The starting design is an 82-residue minibinder that lays two helices against its target, the [ribosomal protein bS18]-alanine N-acetyltransferase of a Gammaproteobacteria bacterium. Every structure and outcome here is computed, and none is measured.

Target sequence: MAADPSLGAIRFRAMGGLDLDTVVKIETESYEFPWLRRTFEDCLTASYECWIGELLGREERDEIIGHGILNVSADEAHLLNICVKKQSQGRGFGRDIVGYLIDRAKAKRAQTMFLEVRPSNAIARELYDSVGFRQIGIRKGYYPALEGREDGLVLALSLDGE

Starting binder: SREKKIEKIKKVFEWYREFADERKEDYKEEVAAAEASGEGGESPAVVKAKIKLIKLKFRILLPQGRRVMLKILRRVMEEEDQ

The two are predicted to dock like this:
């Protein structure tokens, strides 16, 4: 029997300070080098686009399944952070979050979205490629790593898509 | 030996310092580029926003470097004498 499409659909809402315990937990469980809580606080204080993704709750509770952080400045958008709860990964939610952030950037009239990603993050790279991001540069030794340093790939997506 | 362990610890701190210094130079270059765009006609508010973002990115990377340093130091401190 096919699942009800309305169950499991992601709803997006603005992140608030009361979400940070959950956001930090999800971030820490998903990344080897997670953002600090203070970094999320700084984004909220700076009034960046900070978004929570939730699934419609079974048993009357919505479940936070991920978050995304976007900065829009004039014609540029920067995807700064994206995370899907480890237990919810592999179900297309990362693409849903990126899509929502793209919609937000377009609503703010950004013309290009940029991001940086580790070459070793194959899952994210595949996602970004599928959305249409293209590599426009490399930052040598940008990221720290246990065996030295790792480059940062700079990716861009044109949003003016007319 | 203790001496060999101390040398390894020193190398780890040197690695972090080099990493942090290189990121600081990246920050300076990016800020200079943002300031140059203001001379090319971008509004002061946009330039200020770009610089704020550059500073945030720098502040994201340094704690990651510090965490890597601490993980490596923990491994060195936990090594049996070799």
């Amino acid at each position: 029997m096919a699942a009800d499409p309305s169950l499991g659909a992601i709803r997006f809402r603005a992140m608030g300070g009361l979400d940070l315990d959950t956001v930090v937990k999800i971030e820490t469980e998903s990344y080897e080098f997670p953002w600090l809580r203070r970094t999320f606080e700084d984004c909220l204080t700076a009034s960046y686009e900070c978004w929570i993704g939730e699934l419609l709750g079974r048993e009357e509770r919505d479940e936070i399944i991920g978050h995304g952080i976007l900065n829009v400045s004039a014609d540029e958008a920067h995807l700064l952070n994206i995370c899907v709860k480890k237990q919810s990964q592999g179900r297309g939610f990362g693409r849903d979050i990126v899509g929502y952030l793209i919609d937000r950037a377009k609503a703010k009239r950004a013309q290009t979205m940029f991001l940086e990603v580790r070459p070793s993050n194959a899952i994210a790279r595949e996602l970004y490629d599928s959305v249409g991001f293209r590599q426009i540069g490399i930052r040598k030794g940008y990221y720290p790593a246990l065996e030295g340093r790792e480059d940062g790939l700079v990716l861009a997506l044109s949003l003016d898509g007319e | 030996s203790r001496e060999k362990k101390i040398e390894k610890i020193k190398k780890v701190f040197e690695w972090y310092r080099e990493f942090a210094d290189e990121r600081k130079e990246d920050y300076k270059e990016e800020v200079a580029a943002a300031e140059a765009s203001g001379e090319g006609g971008e509004s002061p508010a946009v330039v200020k926003a770009k610089i704020k973002l550059i500073k945030l990115k720098f502040r994201i990377l340094l704690p990651q470097g510090r965490r890597v340093m601490l993980k490596i130091l923990r491994r060195v401190m936990e090594e049996e004498d070799q």

On the binder's first helix, W15, F19, E22 and R23 meet the target loop around G141 to R149, while E30 pairs with target R139. The second helix sets L53 and K57 against the target's strands, I60 against target W35 and T39, and Q64 and V68 between target F33 and P144. Each round applies substitutions to the best binder so far, called the working design.

What follows from E30R+G65Q? The calculation strongly disfavors the pair. Binder E30 loses its salt bridge to target R139, and the new arginine pairs with target D42 while lying near the like-charged R38. Binder G65 only grazed target P144, whereas Q65 rests on target L36. Contacts made by binder W15, R23 and V46 also disappear, suggesting a wider disturbance.

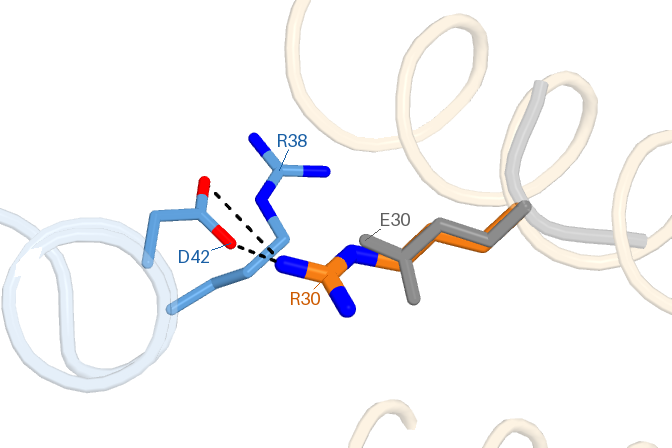
E30R near target R38 and D42, with the old binder laid onto the new pose; the old side chain is gray, the new one orange and target residues blue. These views use one predicted model apiece and draw its polar contacts as dashes; the text follows the consensus of the predictions, so the two can differ.

How does E22L+R67M fare? It is predicted to weaken binding greatly. Leucine cannot keep binder E22's salt bridge to target R149, and methionine replaces an arginine lying against target F33. The variant has no reliable placement, so its new contacts are unknown.

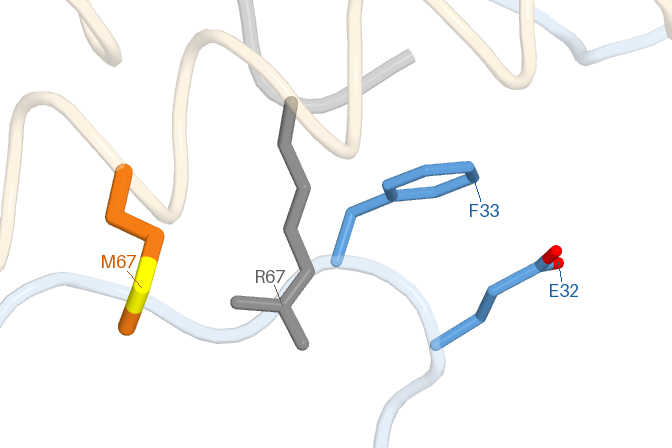
R67M beside target E32 and F33, overlaid on the earlier pose.

What about F19Y+K52A? This pair is heavily disfavored by the calculation. Binder F19, which sits against target P144 and R149, gains a hydroxyl, and K52, which just brushes target A46 and Y48, is cut short. No dependable complex emerges to show which substitution matters.

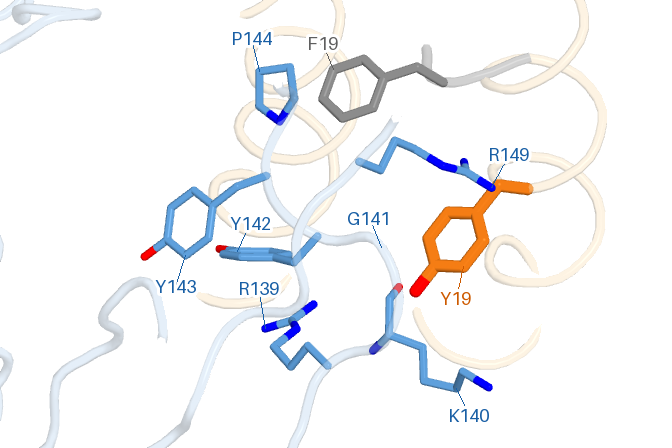
F19Y on the earlier pose, with target R139 to P144 and R149.

Where does E18R+F19I lead? Much weaker binding is predicted, with an uncertain pose. Binder position 18 turns positive close to target R149, and position 19 trades its flat ring against target P144 and R149 for a branched side chain. Repulsion and poorer packing are both plausible causes.

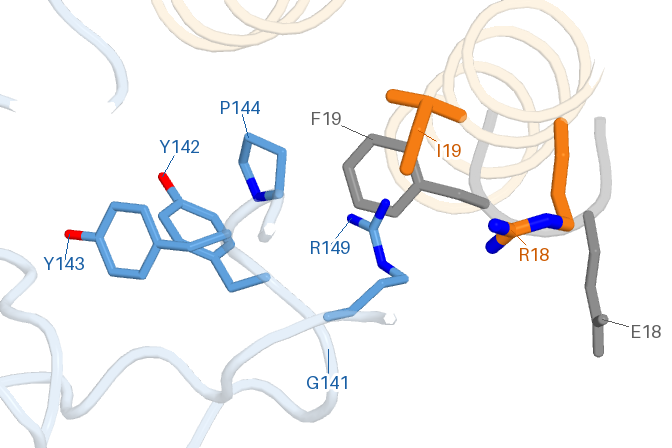
E18R+F19I with target G141 to P144 and R149.

What is the effect of E22D+K48A? The calculation favors it, and it becomes the working design. The shorter binder D22 keeps the salt bridge to target R149, while position 48 has no lasting target contact as either lysine or alanine. Elsewhere, binder E18 gains a backbone hydrogen bond to target R149, and binder L56 reaches target C43. Aspartate may hold the arginine in a better position, or alanine may steady the second helix, but the round cannot separate these ideas.

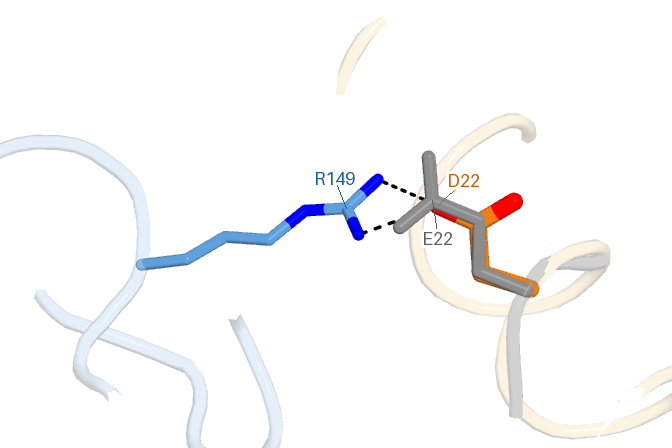
E22D and target R149.

How is K52E+R59W received? It is predicted to weaken binding sharply. In the working design, binder K52 skims target A46 and Y48, and binder R59 lies near the like-charged target R38. Removing that repulsion might seem useful, yet the variant cannot be placed with confidence, and the old contacts do not explain why.

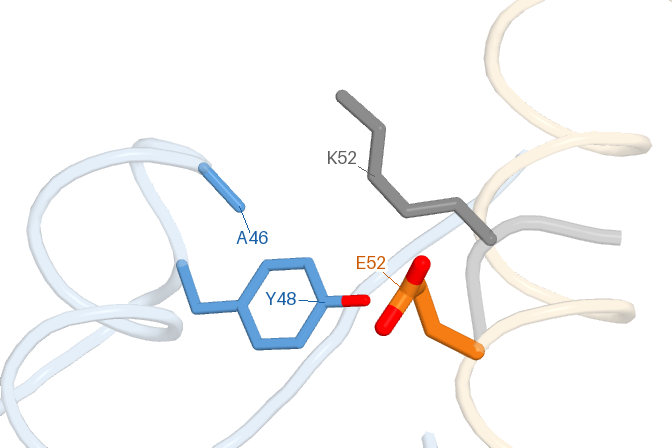
K52E by target A46 and Y48, superposed on the earlier pose.

What happens with K8E+F19Y? The calculation disfavors it by a wide margin and finds no trustworthy pose. Binder K8 has no stable contact with the target, which draws suspicion to the ring at binder position 19, against target P144 and R149. However, a charge reversal could also act within the binder, so tyrosine cannot be singled out.

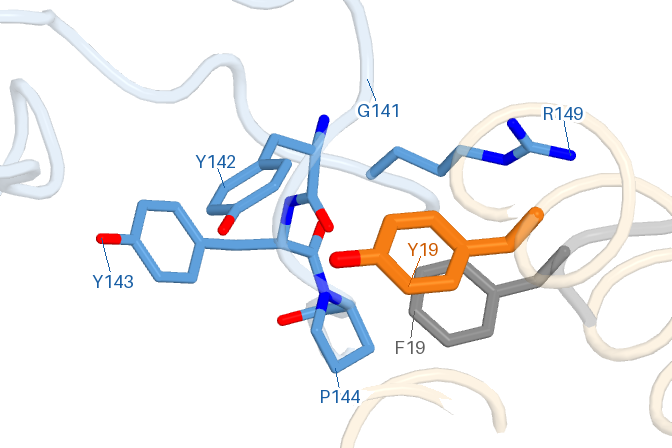
F19Y with target G141 to P144 and R149, set on the earlier pose.

What does L53I+K57I do? Predicted binding falls steeply, and the pose is unresolved. Binder L53 fitted against target N71, H78 and L80, and binder K57 formed a salt bridge with target E116. Isoleucine cannot pair with that acid, and its branching near the backbone may suit these helical sites less well.

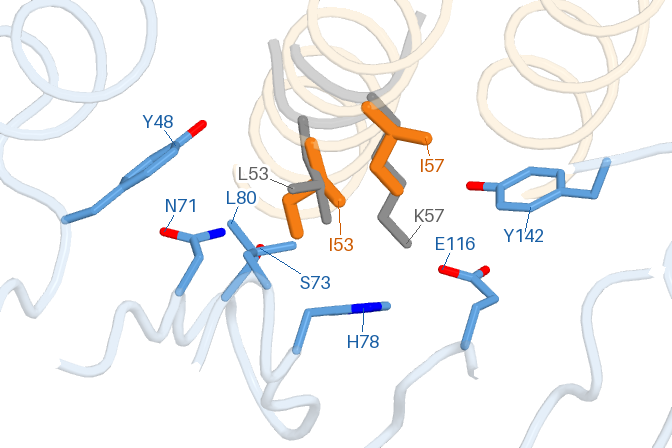
L53I+K57I among target Y48, N71, H78, L80 and E116.

And E18Y+R59Y? It is strongly disfavored by the calculation. Aromatic rings replace binder E18, which had a backbone hydrogen bond to target R149, and binder R59, near target R38. Their bulk may be hard to accommodate, but without a credible pose the cause stays open.

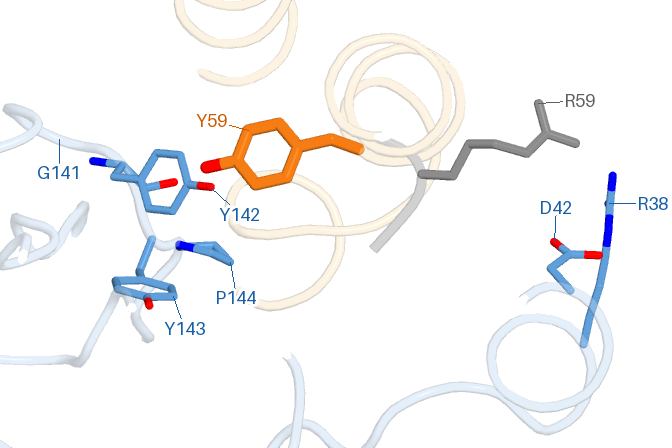
R59Y laid onto the earlier pose, with target R38, D42 and G141 to P144.

How does R59K+I72S compare with the working design? It is expected to bind far more weakly, and it settles into no clear position. Lysine preserves the positive charge near target R38, whereas serine removes the hydrophobic side chain that met target L146. The latter is the larger chemical change and seems the likelier cause, though it is not tested alone.

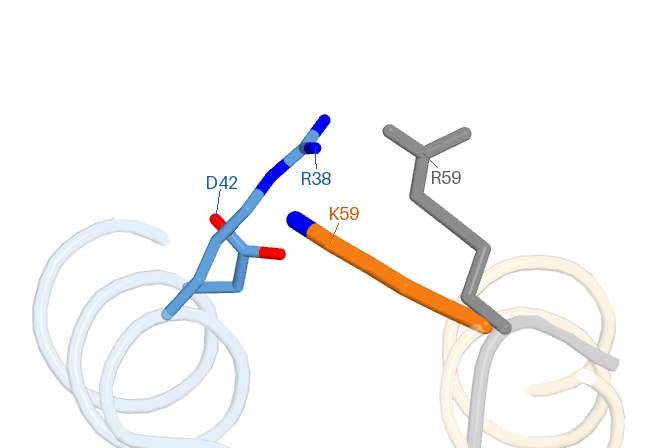
R59K near target R38 and D42, shown on the earlier pose.

What comes of F19Y+D26P? A large loss of binding is predicted, with no reliable arrangement of the complex. Binder D26 only grazes target R139, but proline lacks the backbone hydrogen a helix needs. It may distort the first helix, including the ring at position 19 that faces target P144 and R149. Tyrosine's own share remains unknown.

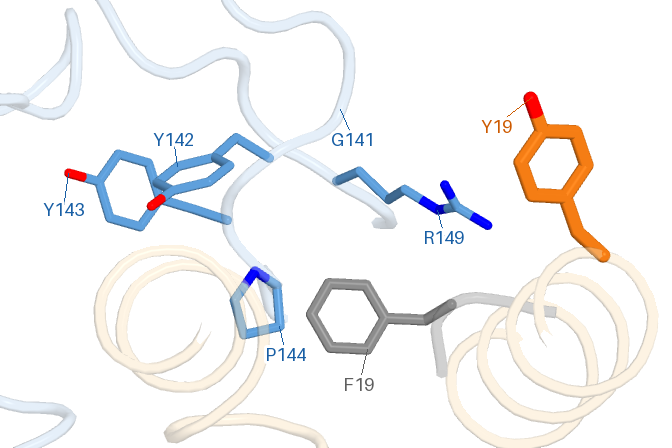
F19Y overlaid on the earlier pose beside target G141 to P144 and R149.

What does the calculation make of K52A+P63D? It favors the pair, which joins E22D+K48A in the working design. Binder A52 still lightly touches target Y48, and D63 lies on target L36 as the proline did. Binder R67 gains a hydrogen bond to the backbone of target P34, while binder L56 leaves target C43. Removing a proline may let the second helix sit more regularly, though neither substitution is isolated. K52A, disfavored earlier alongside F19Y, is acceptable in this setting.

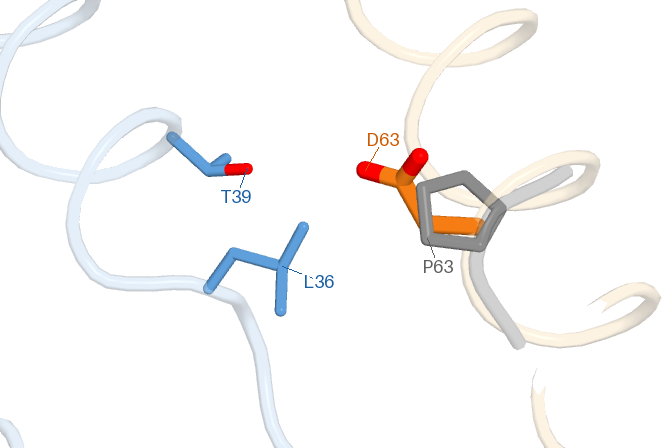
P63D with target L36 and T39.

What changes with R59H+L61V? Predicted binding stays about level, so the working design is kept. Binder R59 by now only brushes target D42, and histidine makes no steady contact. Binder V61 retains target Y142 but loses the contact leucine had with Y143. A new salt bridge from binder D26 to target R139 may offset that loss.

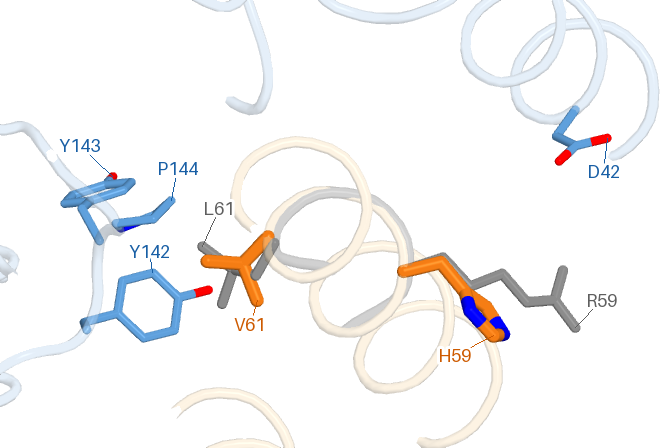
R59H+L61V with target D42, Y142, Y143 and P144.

How does E30G+L56Y turn out? It is predicted to weaken binding severely. Glycine removes the salt bridge to target R139, and binder Y56 merely skims target D42 where leucine rested on target Y48. The binder shifts, and its W15, F19 and Q64 lose contacts with target G148, Y143 and F33, respectively. Both rounds that replace E30 fare badly, which suggests its bridge matters, although each carries a second substitution.

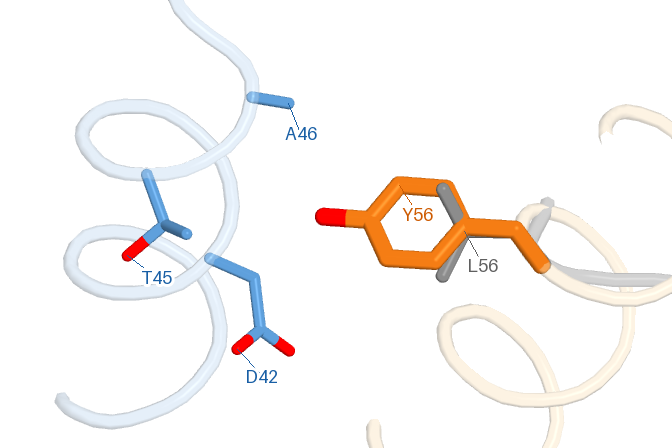
L56Y near target D42, T45 and A46, with the old binder laid onto the new pose.

What results from L53P+D63R? The calculation heavily disfavors it. Binder P53 keeps target N71 but gives up H78 and L80, and may bend the helix. Binder R63 exchanges packing on target L36 for a hydrogen bond to target T39, bringing its charge near target R38. Binder V46, K57 and R67 lose contacts too, consistent with a poorly seated second helix.

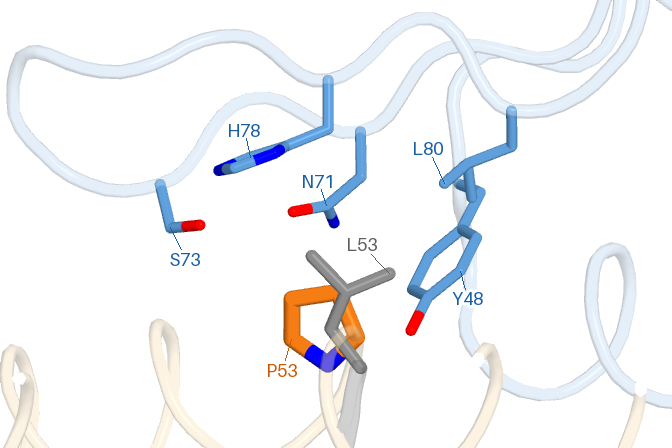
L53P facing target Y48, N71, S73, H78 and L80.

Where does D22L+R67M leave the design? Predicted binding is essentially unchanged, and the pair is not carried forward. Binder L22 lies against target R149 without a salt bridge, but binder E18 now supplies one. Binder M67 loses the hydrogen bond to target P34 while covering target F33, P34 and L36. The same residues were strongly disfavored in the starting design, so the intervening substitutions appear to change what is tolerated.

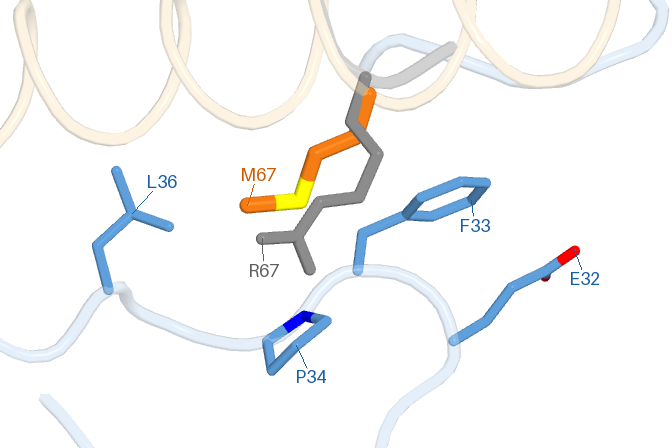
R67M with target E32, F33, P34 and L36.

What happens when the substitutions are F19Y+L53I? The calculation is roughly indifferent, and the working design stands. Binder Y19 keeps the ring's contacts and adds both packing and a backbone hydrogen bond with target Y142, which binder R23 no longer lies against. Binder I53 keeps target N71 and trades H78 and L80 for Y48. Gains and losses may cancel. Both substitutions appeared in strongly disfavored pairs, so those results probably depended on their partners or on the surrounding sequence.

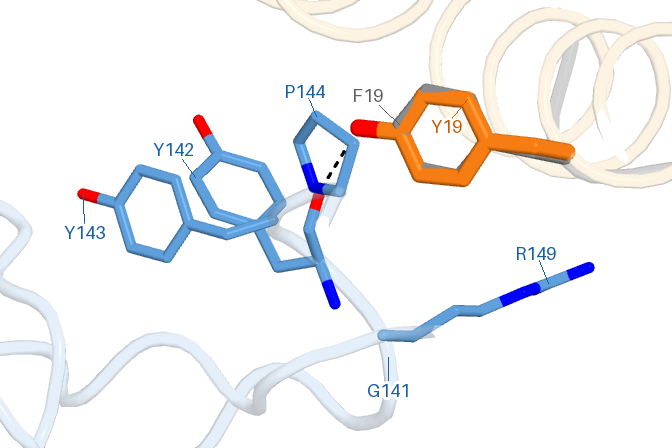
F19Y against target G141 to P144 and R149.

How does R23Y+K57Y perform? It is predicted to weaken binding greatly. Binder Y23 moves its hydrogen bond from the backbone of target G141 to that of Y142, and packs against target R149 where arginine brought a like charge. Binder Y57 touches target L80 and hydrogen bonds to target E116, but lysine's salt bridge and its hydrogen bond to target H78 are gone. Binder W15 and F19 also lose contacts with the target loop. The new interactions apparently do not repay these losses.

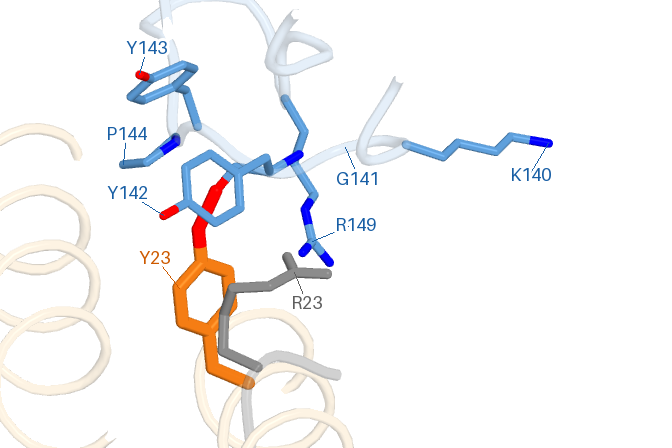
R23Y with target K140 to P144 and R149.

The best design overall carries E22D+K48A+K52A+P63D. It is favored over the start by the calculation, and its interface is confidently predicted.

Final binder: SREKKIEKIKKVFEWYREFADDRKEDYKEEVAAAEASGEGGESPAVVAAKIALIKLKFRILLDQGRRVMLKILRRVMEEEDQ

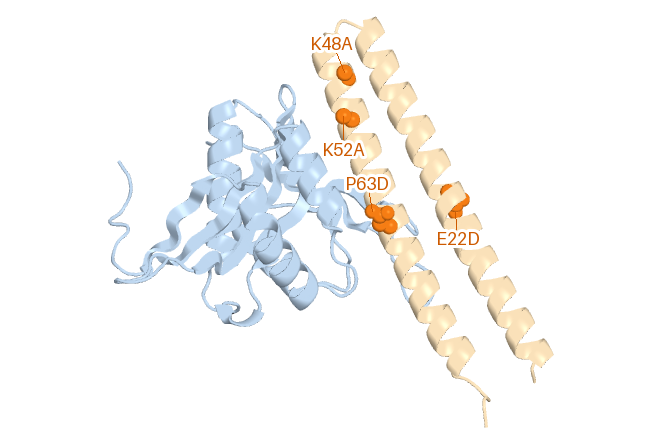
The whole final complex, with the target pale blue, the binder pale orange and side chains that differ from the start as orange spheres.

The predictions favor a first helix with aromatic rings at binder positions 15 and 19 against the target loop around P144, and R23 reaching that loop's backbone. They also favor acids facing the target's arginines: binder E30 for R139, and binder D22, or possibly E18, for R149. On the second helix, the favored pattern is hydrophobic side chains at 53, 56, 60, 61, 68 and 72, lysine at 57 for target E116, and Q64 and R67 along target F33 and P34. Several of these positions are never varied, so their roles rest on modelled contacts alone.

Binder positions 48 and 52 accept alanine, and 19, 22, 53, 61 and 67 allow some variation in the final background. The predictions argue against combinations that put proline into a helix, remove the salt bridges of binder E30 or K57, or make position 72 small and polar. Because all substitutions come in pairs, each preference is an inference that may depend on the rest of the binder.